# Side-chain changes in a nanobody designed against a Novosphingobium HPt protein

The starting design was a 118-residue nanobody, modelled against a helical surface of an HPt domain-containing protein from Novosphingobium. It met that surface with all three complementarity-determining regions (CDRs) and part of its framework. All structures and binding effects described here were computed, and none is an experimental observation.

Target sequence: MSWSTVSDLEDKLAPLRQRFLERLRGNLPALLALREDLEDEIARMELIAAAHKIAGMAGTMGYPELGAAARMLEEGLVYRPGETTMSRADIDKLTDCIRALIGKD

Starting nanobody: QVQLQESGGGLVQAGGSLRLSCAGSGRFTSSLVVAWFRQAPGKEREFVSSIRLRSGTTVYRDSVKGRFTIARDNAANAVYLQMNSLKPEDTAVYYCAAYNLVTGDTYWGQGTQVTVSS

Predicted structure:
């Protein structure tokens, strides 16, 4: 495998990283809305799914702080579903990480 | 897949009102969060408001609270943004976006210009 083949692989990863960041931009309004619906079981399940997807992608894309925030939120929702104040704080941490990556809002 | 089309932009005097509409070519399902973003020249695209279609829960950026209202128009398969007490700093291209909470997909409209003159 030549060094030009390694460069070609890096060229392919950059578009994936950019698409991931654009997905995070779309996630932000969803996370903010779900934050207000935590007593609703469907909203909690949707939030778990969103956090899981972010956590699964973040490490591969090179964003470990984002991944840690997403995992913390997911774990709190799964193992401590009644702790709404803590879940809101976890969402706030996750959205702060997202804002740092996609630019301030 | 949902294609989004914004309408209702235009030129208005400060203190005036506009109503933006975001229509979907496909069915808006309860799994969507529909949001408005805006982008002024030379600035980053910023969040304005969103509505979670299953619950009707709305979120607003602080600077538009009390002036803007987001709501679903069930009959028209659309979401609108009522913008009252408009200010020159509200001048921007306004974009509709939809996020599917099941698939994780995001859809964007093409934007509609809002210009608020003093």
């Amino acid at each position: 495998m030549s060094w030009s083949t390694v460069s070609d692989l890096e060229d392919k990863l950059a578009p994936l990283r950019q698409r991931f960041l654009e997905r995070l931009r779309g996630n932000l309004p969803a996370l903010l809305a779900l934050r207000e619906d935590l007593e609703d079981e469907i909203a909690r399940m949707e939030l778990i799914a969103a956090a899981h997807k972010i956590a699964g992608m973040a490490g591969t894309m090179g964003y470990p702080e984002l991944g840690a925030a997403a995992r913390m939120l997911e774990e709190g929702l799964v193992y401590r579903p009644g702790e709404t104040t803590m879940s809101r704080a976890d969402i706030d941490k996750l959205t702060d990480c997202i804002r740092a990556l996609i630019g301030k809002d | 897949q949902v294609q989004l089309q914004e309408s209702g932009g235009g030129l208005v005097q400060a203190g005036g009102s506009l109503r933006l509409s975001c229509a979907g070519s496909g069915r808006f399902t309860s799994s969507l969060v529909v949001a408005w973003f805006r982008q002024a020249p030379g600035k980053e695209r910023e969040f304005v408001s969103s509505i979670r279609l299953r619950s009707g829960t709305t979120v607003y950026r602080d600077s538009v609270k009390g002036r803007f209202t987001i709501a679903r128009d069930n009959a028209a398969n659309a979401v609108y943004l009522q913008m009252n007490s408009l200010k020159p700093e509200d001048t921007a291209v306004y974009y509709c976006a939809a996020y599917n909470l099941v698939t994780g997909d995001t859809y964007w409209g093409q934007g509609t210009q809002v210009t608020v003159s003093s």

Residues are numbered sequentially along each chain, not by an antibody scheme. The nanobody's V33, A35, F37 and F47 surrounded target P29, while V59 and W108 lay against the same helix. In CDR2, R52 formed salt bridges with target D37, D40 and E46, R54 paired with E46, and S55 and T57 hydrogen-bonded to D37. In CDR3, Y99 covered target G26, N27 and A30, and L101 rested on E46. Framework R61 paired with target D105.

Every change below was made in the nanobody, and each mutant was built from and compared with the running best.

## R54Y/G104Y

R54Y/G104Y was predicted to destabilize the complex severely, and the starting design stayed. R54 in CDR2 had touched target I42 and paired with E46, while the backbone of G104 in CDR3 had hydrogen-bonded to target R23. No reliable binding mode emerged. Lost charge or added bulk could have been responsible.

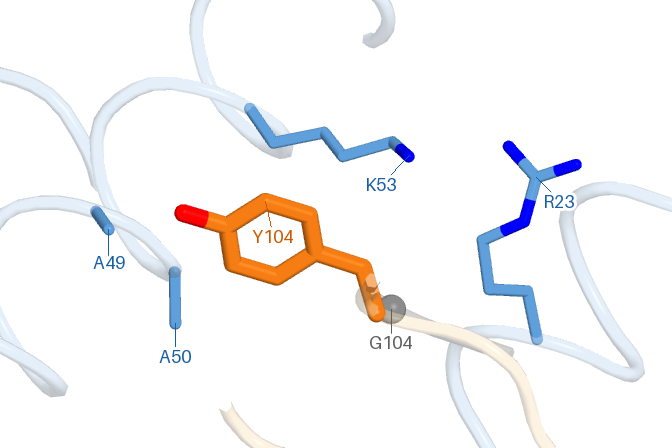
G104Y near target R23, A49, A50 and K53, with the old side chain gray, the new one orange and target residues blue. Each close-up shows one of several predicted models, with close polar atoms joined by dashes; the text counts only contacts that most of the models share.

## L101F

L101F, in CDR3, was predicted to stabilize the complex and became the running best. Leucine had touched only target E46, whereas phenylalanine also reached A30 and L34, suggesting that the ring covered this nonpolar patch more fully. Elsewhere, R52 gained contact with target A33 and T106 with target G26, although Y99 lost its hydrogen bond to target N27.

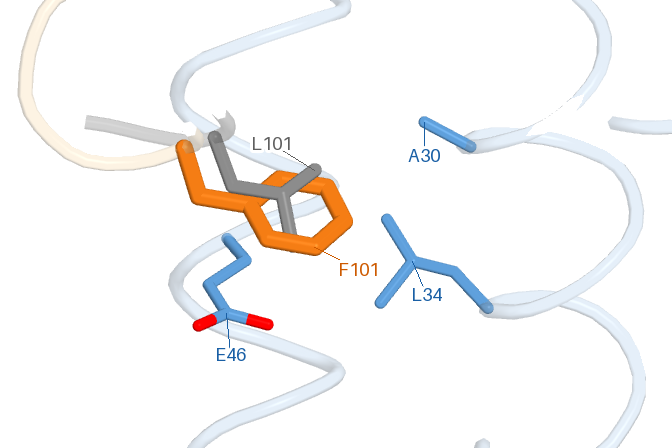
L101F beside target A30, L34 and E46.

## S50K/T57A/Y99W

Strong destabilization was predicted for S50K/T57A/Y99W, which was discarded. In CDR2, S50 had grazed target P29 and T57 had hydrogen-bonded to D37, while Y99 in CDR3 had lain on target N27 and A30. The mutant could not be placed with confidence. It removed a bonding hydroxyl and enlarged two side chains, and these effects were not separable.

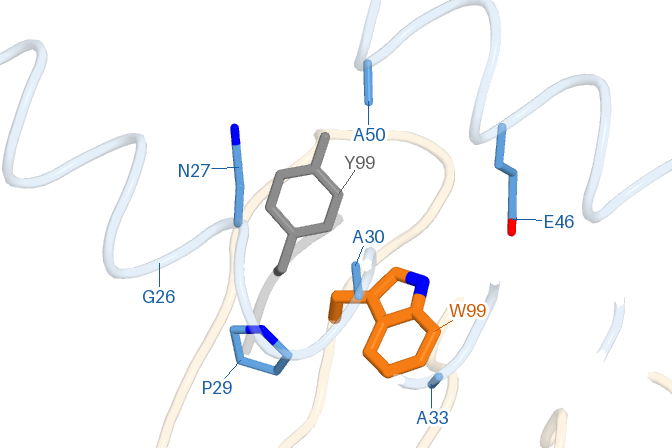
Y99W among target residues including G26, N27, P29 and A30.

## R54I/T57M

The CDR2 pair R54I/T57M was predicted to destabilize the complex greatly and was dropped. Isoleucine could not reproduce the salt bridge from R54 to target E46, nor methionine the hydrogen bond from T57 to target D37. The model was too uncertain to show new contacts, but nonpolar groups plausibly suited this acidic region poorly.

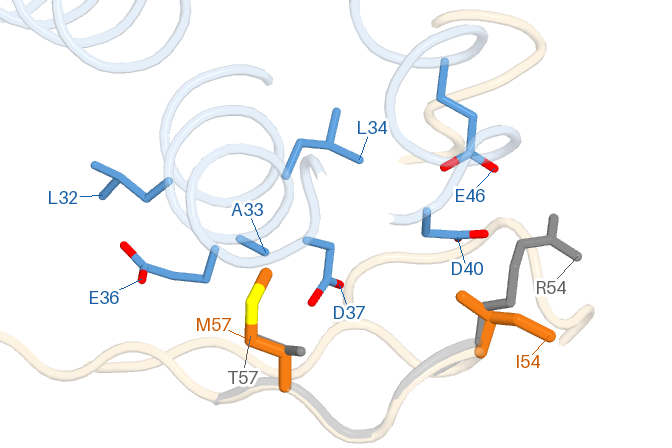
R54I/T57M overlaid on the earlier pose, near target E36, D37, D40 and E46.

## A35G/R52I

A35G/R52I was set aside after it was predicted to destabilize the complex sharply. Glycine removed the CDR1 methyl group that had touched target P29. Isoleucine removed the CDR2 charge shared among target D37, D40 and E46. No dependable pose remained; the lost salt bridges seemed the likelier cause, though neither change was isolated.

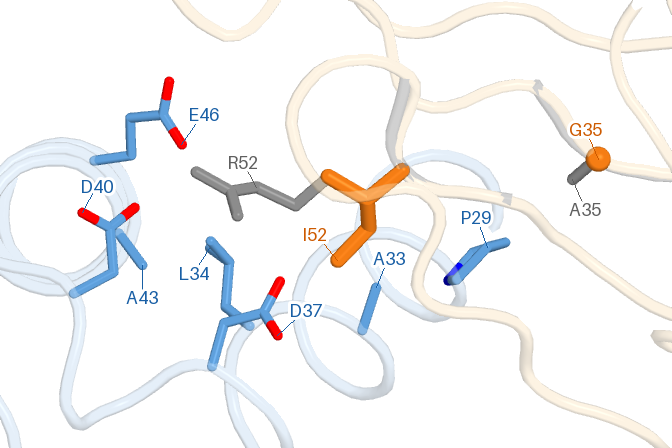
A35G/R52I overlaid on the earlier pose, near target P29, D37, D40 and E46.

## A35M/S50N/S55T

For A35M/S50N/S55T, the prediction was a heavily destabilized complex, so the running best stood. A35 in CDR1 and S50 in CDR2 had both bordered target P29, where larger residues may have lacked room. Threonine retained the hydroxyl with which S55 had bonded to target D37, but without a credible pose the fate of that bond was unknown.

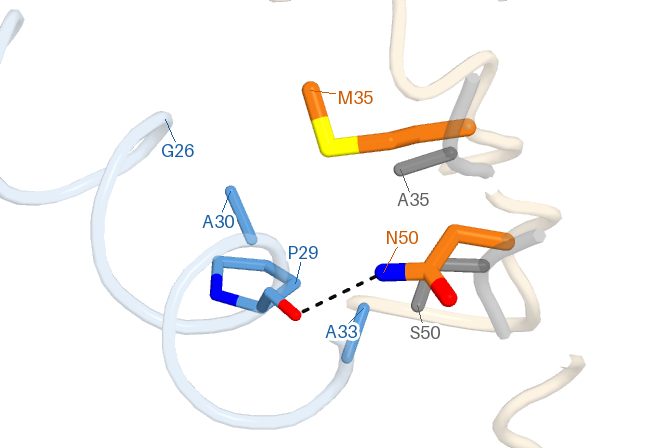
A35M/S50N beside target G26, P29, A30 and A33.

## S31N/G104R

S31N/G104R was predicted to stabilize the complex and was carried forward. Position 31, in CDR1, made no persistent contact before or after. In CDR3, glycine had skimmed target R23 and K53, and arginine only brushed A49 and K53. R54 meanwhile lost its salt bridge to target E46, so the contacts did not explain the gain.

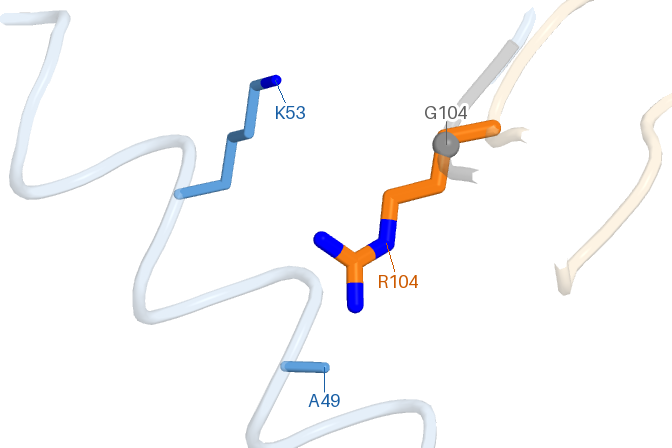
G104R beside target A49 and K53.

## R52Y

On its own, R52Y was predicted to destabilize the complex severely, and it was not kept. This CDR2 arginine had lain across target A33 and L34 and paired with D37 and D40. Tyrosine left the binding mode unresolved. The likely reason was that a neutral ring, although able to cover nonpolar surface, could not balance the two aspartates.

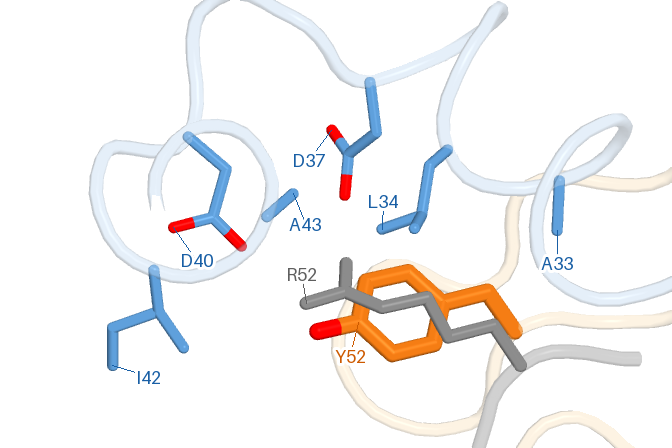
R52Y near target A33, L34, D37 and D40.

## S50E/S55G/Y99E

A large destabilization was predicted for S50E/S55G/Y99E, leaving the running best unchanged. S50 had lightly touched target P29 and A33, S55 had bonded to target D37, and the Y99 ring had covered target N27 and A30. No trustworthy pose was found. Besides removing a CDR2 hydrogen bond, the changes brought negative charges toward a largely nonpolar helix face, which was probably unfavorable.

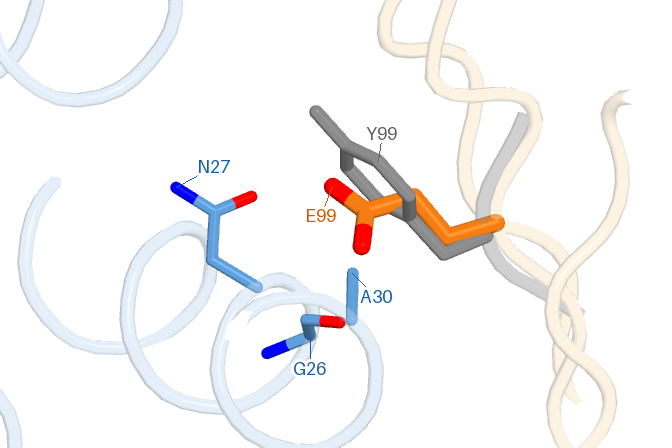
Y99E overlaid on the earlier pose, beside target G26, N27 and A30.

## Y99W/T106L

The CDR3 mutant Y99W/T106L was predicted to destabilize the complex markedly and was abandoned. Y99 had rested on target N27 and A30, and T106 on the adjacent G26. Both replacements were bulkier and may have crowded this stretch of helix, but the placement was too uncertain to tell.

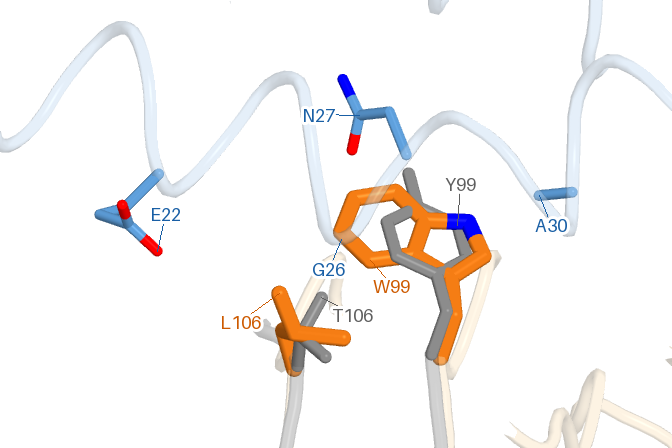
Y99W/T106L overlaid on the earlier pose, near target E22, G26, N27 and A30.

## V33Y/S50T/R54K

V33Y/S50T/R54K was predicted to leave the stability of the complex essentially unchanged, and did not replace the running best. In CDR1, valine had touched target P29 and A30; tyrosine instead covered A30, A33 and L34 and hydrogen-bonded to E46. In CDR2, T50 settled against target P29, and K54 kept the contact with target I42. However, F101 lost target A30 and L34, suggesting that the two rings competed for one patch.

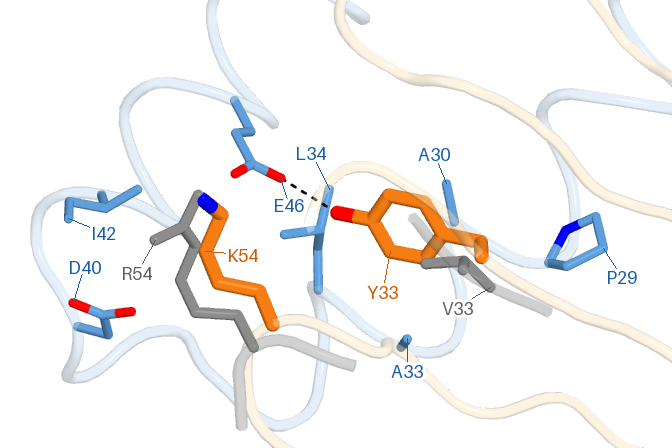
V33Y/R54K near target A30, A33, L34, I42 and E46.

## T106L

T106L alone was predicted to destabilize the complex severely and was discarded. The CDR3 threonine had lain against target G26, and leucine gave no reliable pose. Glycine lets a partner approach the helix backbone closely, so a longer, wholly nonpolar side chain may have fitted badly. This change could by itself have accounted for the Y99W/T106L result.

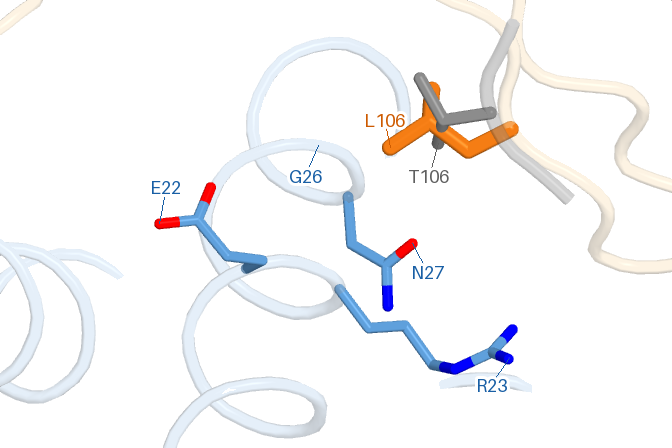
T106L beside target E22, R23, G26 and N27.

## S50Y/R52L

With S50Y/R52L, the complex was predicted to be greatly destabilized, and the running best remained. These CDR2 changes put a ring where serine had just reached target P29 and A33, and removed the charge that had paired with target D37 and D40. The lack of a settled pose echoed R52Y, although crowding at position 50 may have contributed.

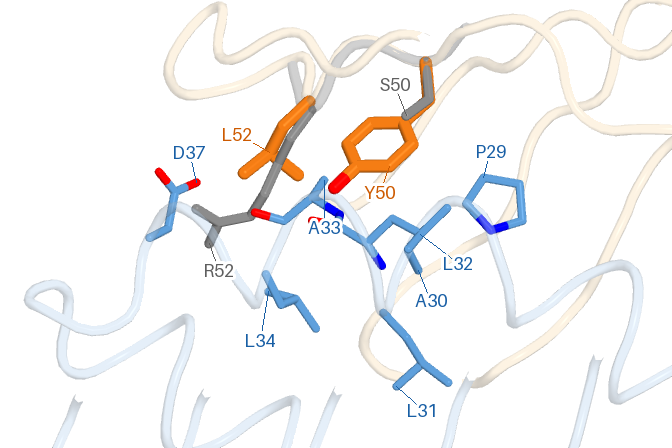
S50Y/R52L overlaid on the earlier pose, near target P29, A33, L34 and D37.

## R54M/T106Q

R54M/T106Q was also predicted to destabilize the complex strongly and was dropped. R54 in CDR2 had touched target I42, and T106 in CDR3 target G26; the new contacts could not be established. Glutamine is polar, which hinted that length mattered at position 106, but the lost charge at 54 was an alternative explanation.

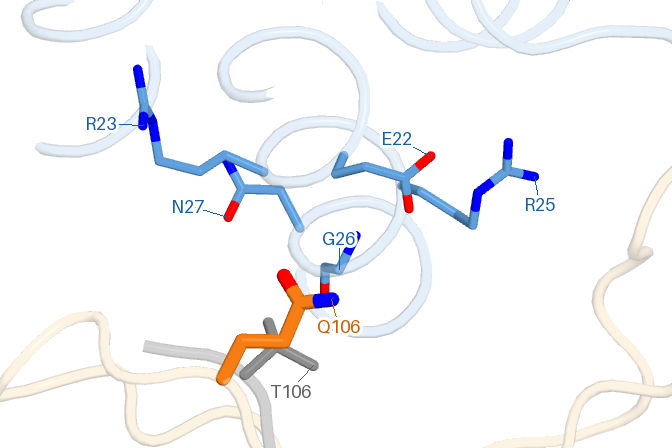
T106Q overlaid on the earlier pose, near target R25, G26 and N27.

## A35I/R54Q/F101V

Severe destabilization was predicted for A35I/R54Q/F101V, which was not retained. It added bulk against target P29, neutralized the CDR2 residue beside target I42, and removed the CDR3 ring spanning target A30, L34 and E46. Valine was probably too short to cover that patch, though the unresolved pose implicated no single change.

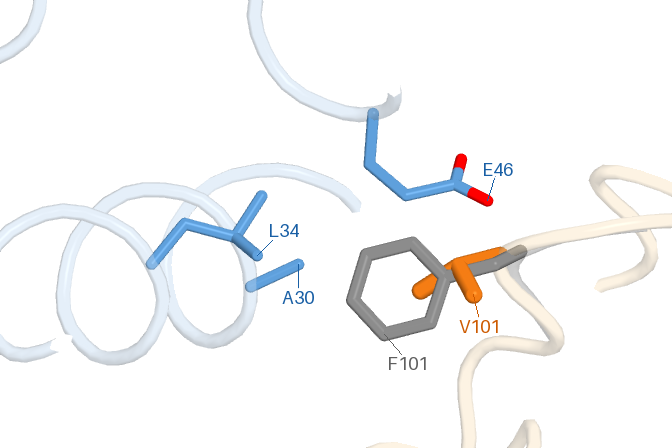
F101V overlaid on the earlier pose, beside target A30, L34 and E46.

## R52Y/R54Y

The double mutant R52Y/R54Y was predicted to destabilize the complex heavily and was set aside. CDR2 gave up the arginine paired with target D37 and D40 and the one touching target I42, and no convincing pose resulted. Because R52Y alone had done as much, little could be inferred about position 54.

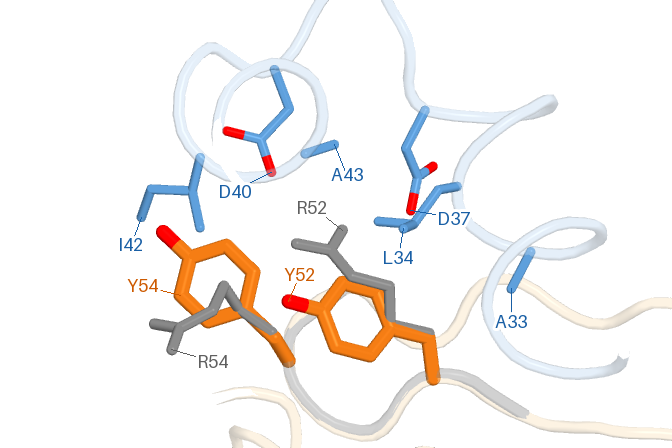
R52Y/R54Y overlaid on the earlier pose, near target D37, D40 and I42.

## S30N/V34I/D105E

S30N/V34I/D105E was predicted to stabilize the complex and became the running best. Neither the CDR1 positions 30 and 34 nor CDR3 position 105 touched the target consistently, before or after. Yet salt bridges appeared from framework E44 to target R25 and from R104 to target E46, and S50 hydrogen-bonded to the backbone of target P29. The changes may have acted indirectly, by adjusting the loops, and none could be credited individually.

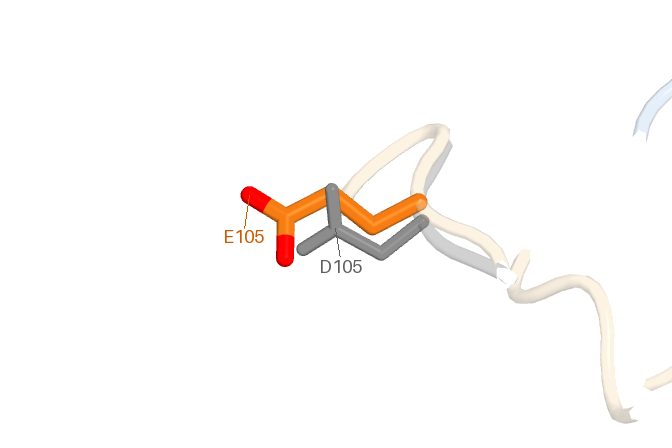
D105E in the nanobody, with no target residue near enough to be drawn.

## R52W/S55Y/T106S

R52W/S55Y/T106S was predicted to destabilize the complex greatly and was not adopted. The nanobody took up a different pose. Position 52 moved from target A33, L34, D37 and D40 to N27 and A30, while position 55 exchanged its bond to D37 for slight contact with G26 and N27. Position 106 left target G26 and hydrogen-bonded to D40. Losing the CDR2 bonds to the aspartates had probably released the original orientation.

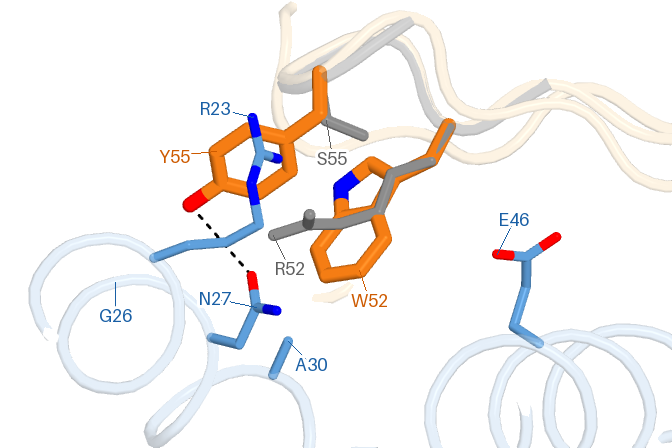
R52W/S55Y near target G26, N27 and A30, with the earlier nanobody overlaid on the new pose.

## The resulting design

The best design overall carried S30N/S31N/V34I/L101F/G104R/D105E. It was predicted to form a far more stable complex than the starting design, with a confidently modelled interface.

Final nanobody: QVQLQESGGGLVQAGGSLRLSCAGSGRFTNNLVIAWFRQAPGKEREFVSSIRLRSGTTVYRDSVKGRFTIARDNAANAVYLQMNSLKPEDTAVYYCAAYNFVTRETYWGQGTQVTVSS

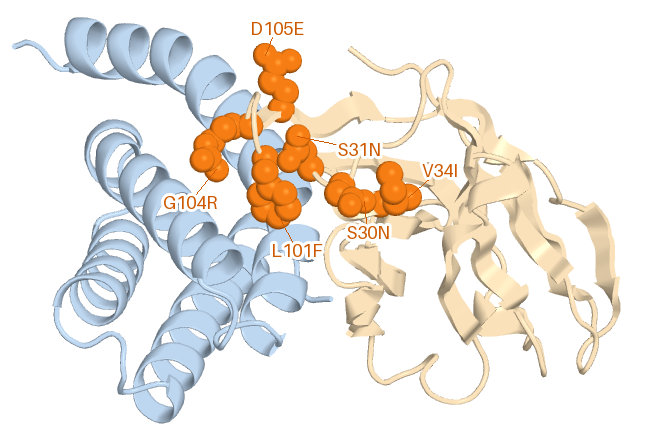
The final complex, with the target pale blue, the nanobody pale orange and side chains differing from the start as orange spheres.

## What the predictions favor against this target

At the acidic loop containing target D37 and D40, the predictions favored arginine at nanobody position 52, supported by the hydroxyls of S55 and T57. Every mutant lacking R52 fared much worse. Position 54, beside target I42, appeared to prefer a long, positive side chain, since lysine was tolerated and neutral residues were not, although all were tested alongside other changes.

Along the helix, target P29 was enclosed by nanobody V33, A35, F37, F47 and S50, with V59 on target L32 and A33. Small residues appeared to suit positions 35 and 50. The predictions favored phenylalanine at 101 over target A30 and L34, and retention of Y99 and the compact T106 near target G26 and N27. Complementary charges completed the interface, with R104 facing target E46, and E44 facing target R25 alongside the packing of R45 and W108.

The modelled results argued against removing the charge at 52, lengthening 106, or adding much bulk around target P29, and showed no net benefit from a mutant with a second ring on the patch that F101 already covered.